A phenylalanine on a strand gave this site its character: a greasy aromatic side chain within the binder's reach, with a second one two residues along and lysines, an arginine and acidic residues close by. It belonged to an NADPH-dependent FMN reductase-like domain-containing protein from Bacteroidota, and the binder set against it was a nanobody. Every structure and every verdict on binding below was computed, and none has been tested at the bench. Residues were numbered straight along each chain as shown, not by an antibody scheme.

Target sequence: MQKVEFIIGSPRKRGNTAILAETLNKQLDKERFTSNFTFLYDFEIKACTDCRGCKSGNLTCIVEDEMQELNKRIDAADILVFGTPIYWFTPTAKMKSVLDRLRPYYGGDKLANKKMVILLPAGVGEKDCDLTIEMFKRMARSLKLEFIGTVTSKAYDIGDAKKDKKAMAAITELANQINKIIL

Starting nanobody, the first parent sequence: QVQLQESGGGLVAAGGSLRLSCAASGNIDDFDFLGWYRQAPGKERELVASILLVDFTNYADSVKGRFTISRDNAKNTVYLAMASLKPEDTAVYYCAAGEFYGSVNLNNPDVTIDYWGQGTQVTVSS

Computed backbone of the complex, before any changes:
Amino acid sequence: MQKVEFIIGSPRKRGNTAILAETLNKQLDKERFTSNFTFLYDFEIKACTDCRGCKSGNLTCIVEDEMQELNKRIDAADILVFGTPIYWFTPTAKMKSVLDRLRPYYGGDKLANKKMVILLPAGVGEKDCDLTIEMFKRMARSLKLEFIGTVTSKAYDIGDAKKDKKAMAAITELANQINKIIL
Amino acid sequence: QVQLQESGGGLVAAGGSLRLSCAASGNIDDFDFLGWYRQAPGKERELVASILLVDFTNYADSVKGRFTISRDNAKNTVYLAMASLKPEDTAVYYCAAGEFYGSVNLNNPDVTIDYWGQGTQVTVSS
């Protein structure tokens, strides 16, 4: 079974980010994929402080907090799905703290050949997503992740993502792409 | 403190239908997990159907295609529509509401049940 890790940077477990993620997951081939959802706002994840402890020894982050559990899930995953609402044109602070803590993966091959997807609900819609999409694409290149695609959704109130027919169709196309991946 | 109260159980002939209701005294939108469990005499309580997170539904293999879980948030009620009932569906059916911390495997969720209903008996005769 191939592992899909949904990393959700929304403070809401049942909000628009979760709606996009569940919609994608429902369309994945259950005979090939097992899925886990991680909700970042439940975790204690300290900001990276540039201590550089990850540059020697095992080349892992030395900060002892719940990022260590997320690292295990990232290491085990074949597909990483980052879902985050857009706060001030970028990911939530909690998502950004996690992304900063991915530093130990830079310069190595631990994430090579893993696939990456992003899901971005935004109140104004895709106009506010361009900076975040570019940020994730650059991060994927630096970490040797294969960027597969993104879905944006115009979603302000809880539940709006369900009503966004363009986003729902885009998720179906993305699921079809994922279901064709041979690993 | 939330109380869950099941209704709609009873005696039904094989092949028949029932609809169970679970009325909550609190807001069912507050829970990550809503489920129906059943316990037949001499057996352990088993998950029958669930709604996880937004509307991700799961069913035990023994009931797929015959049972449907749903909810009405405005009425704070969870339902189990049961069709094509078989004698092996005879059990006490329990409504449950729960949560998880941090992460959850959608294929095999590990949730904490916060509240159980008192149960309603379903008996399917031959």
């Amino acid at each position: 079974m191939q592992k899909v890790e949904f990393i959700i940077g929304s403070p809401r477990k049942r909000g628009n980010t979760a709606i996009l993620a569940e919609t994608l997951n429902k369309q994945l081939d259950k005979e090939r994929f097992t899925s886990n959802f991680t909700f970042l706002y439940d975790f204690e994840i300290k900001a990276c402080t540039d201590c550089r402890g990850c540059k020697s020894g095992n080349l892992t982050c030395i900060v002892e907090d719940e990022m260590q559990e997320l690292n295990k899930r990232i290491d085990a995953a074949d597909i990483l799905v980052f879902g985050t609402p857009i706060y001030w044109f970028t990911p939530t602070a909690k998502m950004k703290s996690v992304l900063d803590r991915l530093r130990p993966y830079y310069g190595g091959d631990k994430l090579a050949n893993k696939k990456m997807v992003i899901l971005l609900p935004a109140g104004v819609g895709e106009k506010d997503c361009d900076l975040t999409i570019e940020m994730f694409k650059r991060m994927a290149r630096s970490l040797k992740l294969e960027f597969i695609g993104t879905v944006t959704s115009k979603a302000y109130d809880i539940g709006d993502a369900k009503k966004d027919k363009k986003a729902m169709a885009a998720i179906t196309e993305l699921a079809n792409q994922i279901n064709k991946i041979i690993l | 403190q939330v109380q869950l109260q099941e209704s709609g159980g009873g005696l039904v002939a094989a092949g028949g239908s029932l609809r169970l209701s679970c009325a909550a005294s609190g807001n069912i939108d507050d829970f990550d997990f809503l489920g129906w469990y059943r316990q037949a005499p001499g057996k352990e309580r088993e998950l029958v159907a669930s709604i996880l997170l937004v509307d991700f539904t799961n069913y035990a293999d023994s009931v797929k295609g015959r049972f449907t879980i749903s909810r009405d948030n405005a009425k704070n009620t969870v339902y189990l529509a049961m069709a094509s009932l078989k004698p092996e569906d005879t059990a006490v059916y329990y409504c449950a509401a729960g949560e998880f911390y941090g992460s959850v495997n959608l294929n095999n969720p590990d949730v904490t049940i916060d509240y159980w209903g008192q149960g309603t008996q379903v008996t399917v005769s031959s």

The phenylalanine was target Phe37, and its neighbour was Phe39. In the starting model, binder Leu53 in CDR2 packed on both. The CDR3 loop ran beside the target strand from Ser35 to Phe39, joined to it by several backbone hydrogen bonds. Binder Asp32 and Asp55 faced basic target residues.

The first mutant carried a single CDR2 substitution, L53K. It scored far below the parent sequence. Leu53 had packed on target Phe37 and Phe39, whereas with lysine the model settled on no trustworthy arrangement. A likely reason is that a charged side chain was a poor replacement for a greasy one against two aromatic rings. The parent sequence stayed as it was.

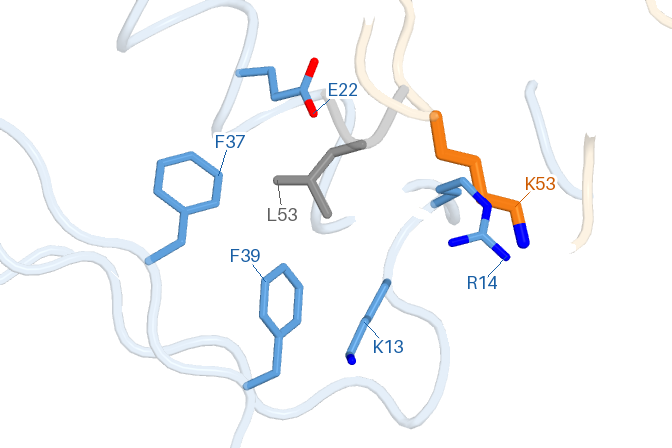
L53K laid onto the earlier design's pose, with the old side chain in gray, the new one in orange and target residues, including Phe37 and Phe39, in blue. These views use one predicted model apiece and draw its polar contacts as dashes; a bond that most other predictions lack is treated as absent in the text.

The next mutant, D55N/N105T, paired a CDR2 substitution with one in CDR3. Its modelled interface deteriorated, and it was not kept. Asp55 had made salt bridges with target Lys26 and Lys162 and backbone hydrogen bonds to Glu22 and Lys26; Asn55 kept only the bond to Glu22. Thr105 bonded to target Asn36 through its side chain, where Asn105 had used its backbone. Nearby, binder Asn107 lost some of its hold on Thr34 and Ser35. The missing negative charge beside two lysines probably mattered, though the pair was never separated.

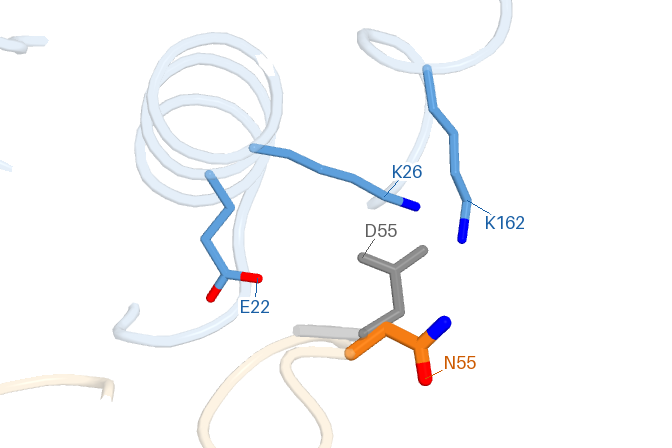
D55N, with target residues Glu22, Lys26 and Lys162.

F31G/D32Y/G102L changed two CDR1 residues and one in CDR3. This mutant was much less likely to bind, by the model, and the parent sequence stood. Phe31 had made only marginal contact with target Arg14. Asp32 had formed salt bridges with Lys13 and Arg14, and Gly102 had made backbone hydrogen bonds to Phe39 and Asp42. None of this could be traced in the mutant, whose placement was uncertain. Removing the acid that faced two basic residues may have contributed, but the three changes came together.

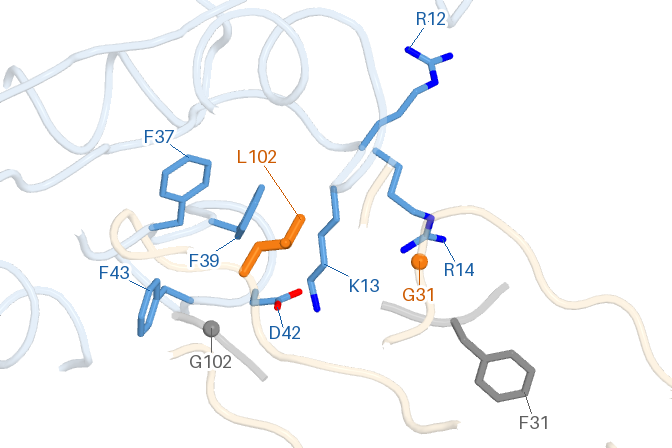
G102L and F31G laid onto the earlier design's pose, with target residues including Arg14, Phe39 and Asp42.

Next came V54A/V104S/L106T, one substitution in CDR2 and two in CDR3. It was predicted to impair binding severely and was dropped. Val54 had packed on target Arg14, Ala18, Ile19 and Glu22, and Leu106 on Asn25 and Phe37. Val104 had contributed a backbone hydrogen bond to Phe37. No dependable pose emerged for the mutant. All three new side chains were smaller or more polar, so a shared loss of greasy contact was a reasonable suspicion, with no way to apportion it.

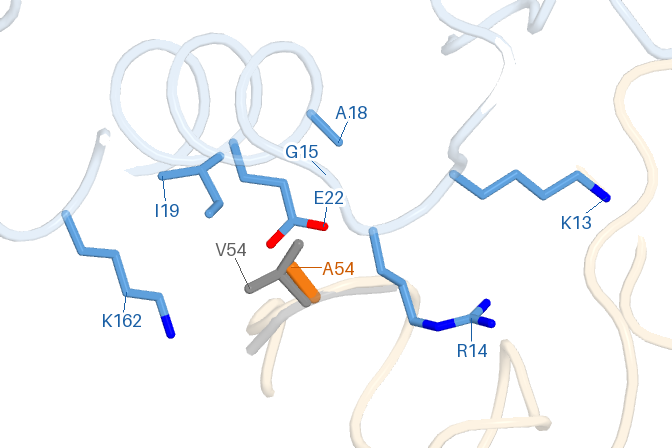
V54A laid onto the earlier design's pose, with target residues including Arg14, Ala18, Ile19 and Glu22.

L53R/G102R/L106T put arginine at two positions and threonine at a third. The mutant scored far below the parent sequence, which was retained. Leu53 and Leu106 had both touched target Phe37, and Gly102 had bonded through its backbone to Phe39 and Asp42; the model could not place the replacements reliably. Arginine at 53, like the lysine tried there earlier, would have set a positive charge against the phenylalanines, but the blame could not be divided among the three.

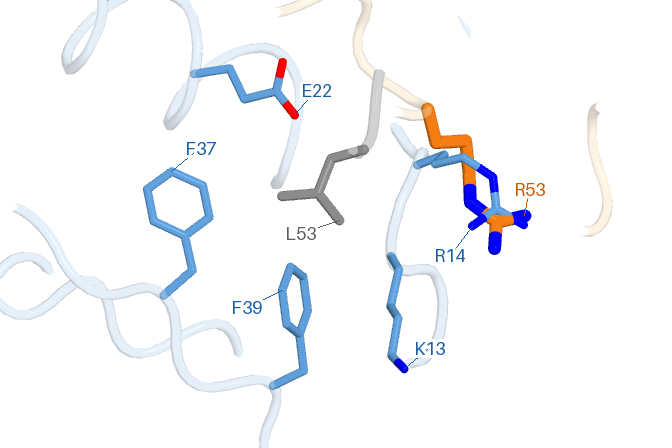
L53R laid onto the earlier design's pose, with target residues including Phe37 and Phe39.

F100V/N107D made two changes in CDR3. Here the modelled interface improved, and both substitutions were carried forward into a new parent sequence. Val100 kept the backbone hydrogen bond to target Lys13 and the packing on Phe39, while giving up Phe100's packing on Lys13. Asp107 kept hydrogen bonds to Thr34 and to the backbone of Ser35, and added a salt bridge with Lys30. Elsewhere, binder Asp32 lost its salt bridge with Lys13. The new pairing of opposite charges at Lys30 was a plausible source of the gain, although the two changes were not tested apart.

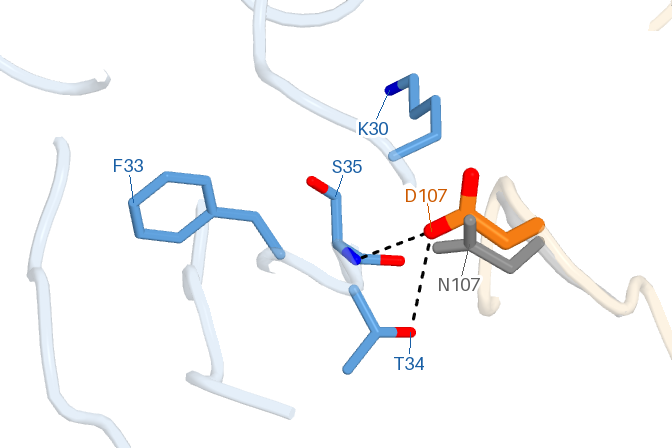
N107D, with target residues Lys30, Phe33, Thr34 and Ser35.

G102R, tried alone, left the predicted interface about level with the parent sequence, so it was not adopted. Arg102 preserved both backbone hydrogen bonds, to target Phe39 and Asp42, and its long side chain reached Phe43 and formed a salt bridge with Glu66. In exchange, binder Tyr101 lost its hydrogen bond to the backbone of Asp42. The gain and the loss may have roughly offset each other.

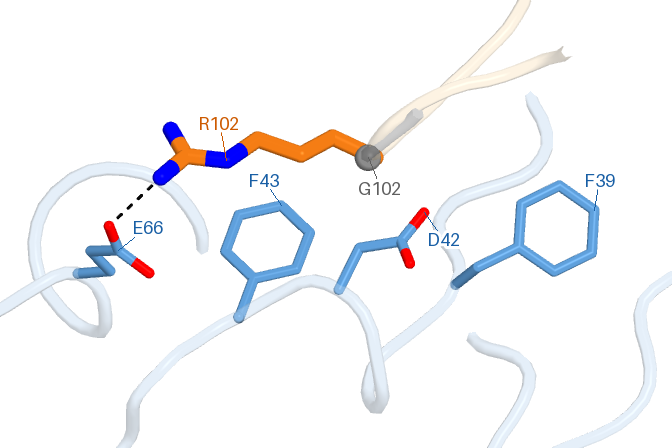
G102R, with target residues Phe39, Asp42, Phe43 and Glu66.

D30E/Y101L/S103N spread its changes over CDR1 and CDR3. It was predicted to impair binding by a wide margin, and none was kept. Glu30 touched target Arg14 as lightly as Asp30 had. Leu101 lost Tyr101's hydrogen bond to the backbone of Asp42 and most of its packing there. Asn103 still bonded to Arg73 and packed on it as well. Binder Asp55 also lost its salt bridge with Lys162. Leucine has no hydroxyl to replace tyrosine's, which fitted the lost bond, but hardly explained so large a drop.

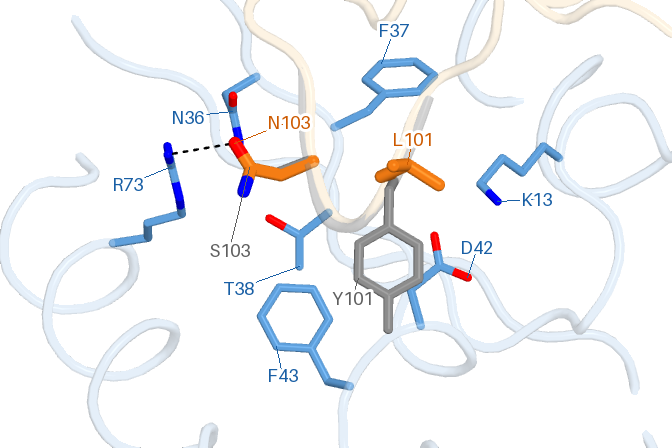
S103N and Y101L, with target residues including Thr38, Asp42 and Arg73.

D30T/V100P/L106Y followed, again touching CDR1 and CDR3. By the model it was far less likely to bind than the parent sequence, which remained in place. Asp30 had made only slight contact with target Arg14. Val100 had held Lys13 by a backbone hydrogen bond and packed on Phe39, and Leu106 had packed on Asn25 and Phe37. The mutant's pose was too uncertain to read. Proline's rigidity and tyrosine's bulk were both possible culprits, and nothing separated them.

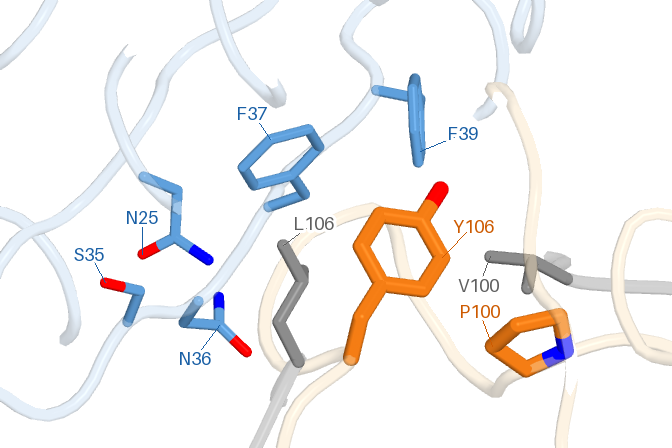
L106Y and V100P laid onto the earlier design's pose, with target residues including Asn25, Ser35, Phe37 and Phe39.

L53M kept position 53 greasy. Even so, the mutant scored below the parent sequence, and leucine was retained. Met53 still packed on target Phe39 but exchanged Phe37 for Lys13. Methionine is longer and more flexible than leucine, and that different shape may have cost the contact with Phe37.

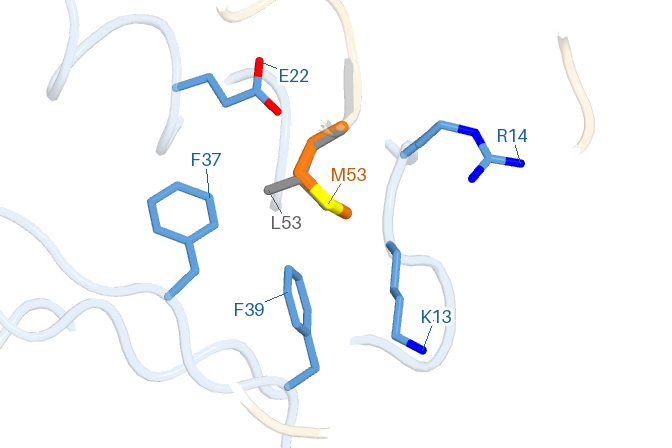
L53M, with target residues including Lys13, Phe37 and Phe39.

L53P/D107N joined a proline in CDR2 to a return to asparagine in CDR3. The modelled interface deteriorated sharply, and the parent sequence was unchanged. Leu53's packing on target Phe37 and Phe39 and Asp107's salt bridge with Lys30 could no longer be assigned with confidence. The starting design had carried Asn107 in a well-defined interface, so losing that acid was unlikely to be the whole story, but the pair was not split.

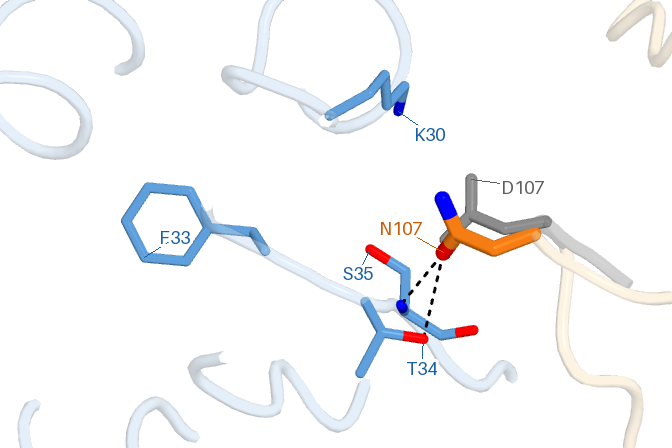
D107N, with target residues Lys30, Phe33, Thr34 and Ser35.

L53D tested a negative charge at the same CDR2 position, alone. It too scored far below the parent sequence and was set aside. The leucine's packing on target Phe37 and Phe39 had no credible successor in the model. With lysine having done as badly, charge of either sign appeared unsuited to this greasy contact.

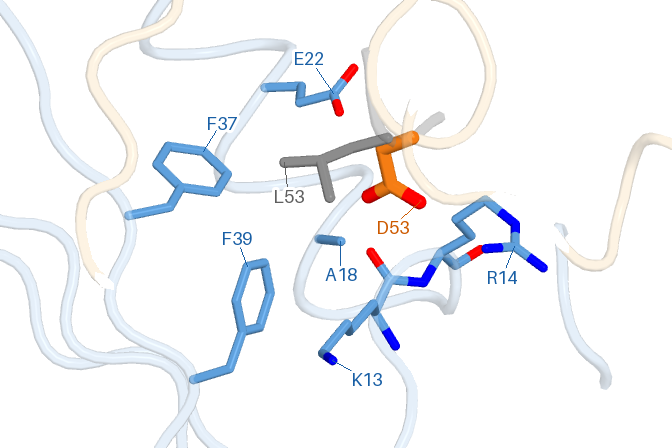
L53D laid onto the earlier design's pose, with target residues including Lys13, Phe37 and Phe39.

L106M was a single substitution in CDR3. The mutant was predicted to improve binding, and methionine joined the parent sequence. Met106 kept the backbone hydrogen bond with target Ser35 and the packing on Phe37, exchanging contact with Asn25 for contact with Ser35. Binder Phe56 now packed on Glu22 and Asn25, while Asp107 lost its hydrogen bond to Thr34. Methionine's flexible, nonpolar side chain probably suited this spot.

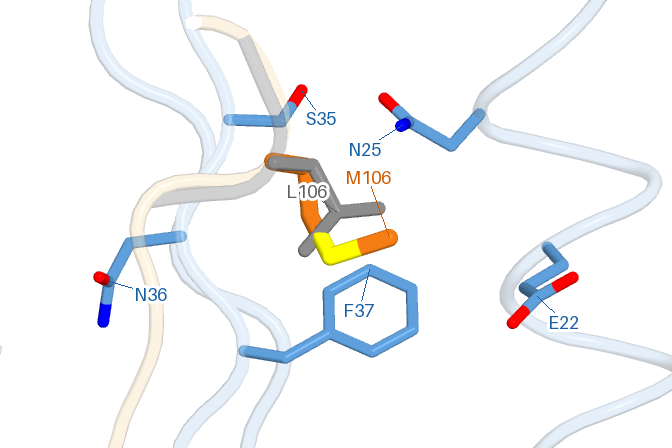
L106M, with target residues including Asn25, Ser35 and Phe37.

D107E lengthened the acid in CDR3 by one carbon. It scored about the same as the parent sequence, so aspartate stayed. Asp107 had bonded to the backbone of target Ser35; Glu107 did so too, and also bonded to Thr34 and formed a salt bridge with Lys30. Binder Phe56 lost its packing on Asn25. The contacts alone did not explain why the additions brought no net gain.

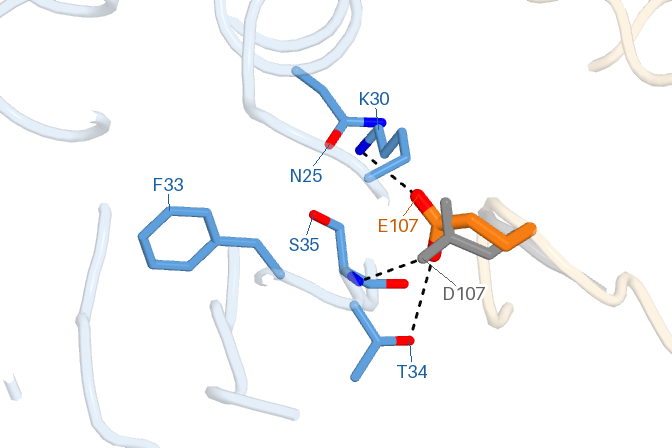
D107E, with target residues including Lys30, Thr34 and Ser35.

S103G stripped the side chain from a CDR3 serine. The mutant was less likely to bind, by the model, and was not kept. Ser103 had packed on target Thr38 and hydrogen-bonded to Arg73; Gly103 only grazed that area. Binder Gly102 gained a backbone hydrogen bond to Arg73, evidently not enough to compensate. Loss of the serine hydroxyl was the simplest explanation.

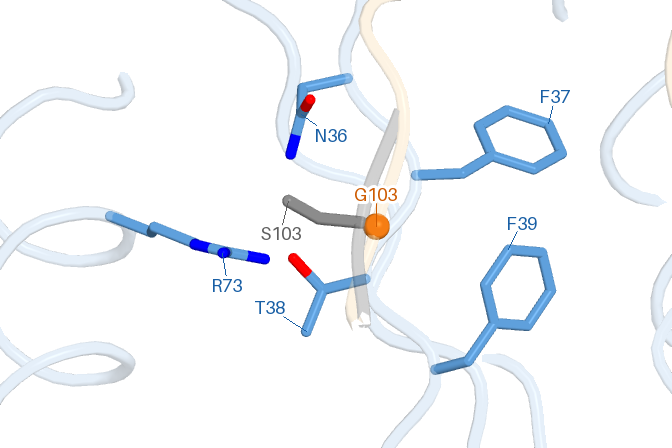
S103G, with target residues including Thr38, Phe39 and Arg73.

F56I/G102P combined a CDR2 change with a proline in CDR3. It fell far below the parent sequence, which was kept. Phe56 had packed on target Glu22, Asn25 and Lys26, and Gly102 had made backbone hydrogen bonds to Phe39 and Asp42. The mutant gave no pose worth interpreting. Proline restricts the backbone, a possible problem where the backbone itself did the bonding, but isoleucine's share remained unknown.

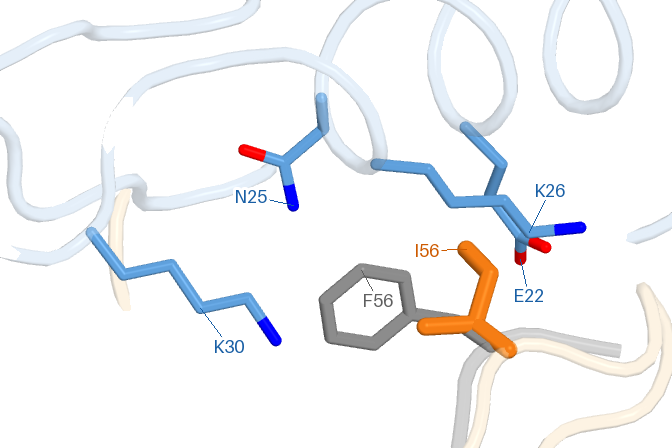
F56I laid onto the earlier design's pose, with target residues Glu22, Asn25, Lys26 and Lys30.

F56D/Y101L/D107V altered one CDR2 and two CDR3 residues. It was predicted to impair binding, and the parent sequence held. Asp56 kept the backbone hydrogen bond to target Glu22 but brought a like charge close to it. Leu101 again lost the bond to Asp42's backbone, and Val107 packed on Thr34 without the bond to Ser35. Binder Asp55 gained a backbone hydrogen bond to Lys26. Repulsion at Glu22 was one likely cost among several.

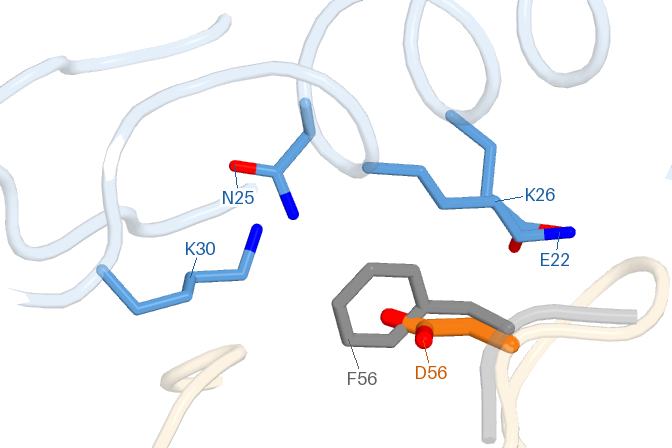
F56D, with target residues Glu22, Asn25, Lys26 and Lys30.

F56T/T57L/G98A changed two neighbouring CDR2 residues and one in CDR3. The mutant scored above the parent sequence, and all three substitutions were carried forward. Thr56 kept the backbone hydrogen bond to target Glu22 and added one from its side chain, giving up Phe56's packing on Glu22, Asn25 and Lys26. Binder Asp55 gained a backbone hydrogen bond to Lys26. Positions 57 and 98 had no steady target contact before or after. A small hydroxyl beside an acid was a sensible fit, but the contribution of the other two could not be excluded.

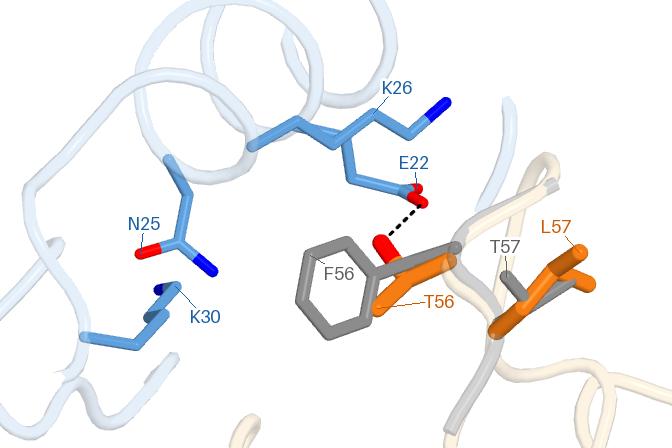
F56T and T57L, with target residues Glu22, Asn25, Lys26 and Lys30.

That mutant was the overall best, and by the model it stood far above the starting design. It carried F56T/T57L/G98A/F100V/L106M/N107D.

Final nanobody sequence: QVQLQESGGGLVAAGGSLRLSCAASGNIDDFDFLGWYRQAPGKERELVASILLVDTLNYADSVKGRFTISRDNAKNTVYLAMASLKPEDTAVYYCAAAEVYGSVNMDNPDVTIDYWGQGTQVTVSS

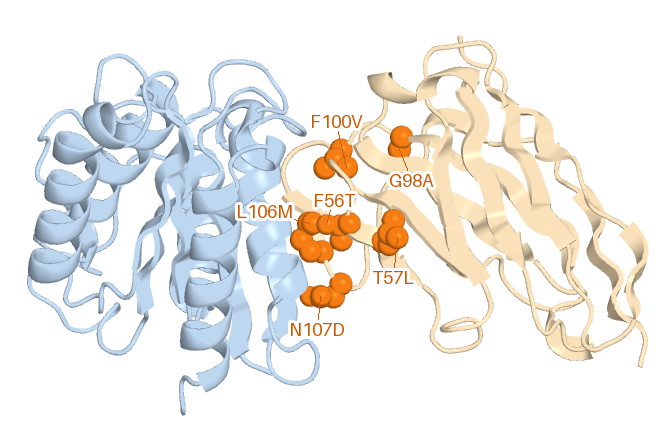
The whole final complex, target in pale blue and binder in pale orange, with the side chains that differ from the start shown as orange spheres.

Taken together, the predictions favoured a binder that met target Phe37 and Phe39 with nonpolar side chains. Position 53 wanted leucine: lysine and aspartate each failed badly alone, and methionine was milder but still worse. Position 106 preferred methionine to leucine, while threonine and tyrosine appeared only in failed combinations.

Around that core, acids were favoured where the target was basic: Asp32 near Arg14, Asp55 near Lys26 and Lys162, and an acid at 107 near Lys30, where aspartate and glutamate scored alike. The support for 32 and 55 came from combined changes and remained tentative. Facing target Glu22, position 56 seemed better served by threonine than by another acid, again with companions present.

In CDR3, Ser103 earned its place beside Arg73, and Tyr101 was probably worth keeping for Asp42. Position 102 tolerated arginine without benefit. The predictions advised against charge at 53 and gave reason for caution with proline at 53, 100 or 102, although each proline was tried only alongside other changes.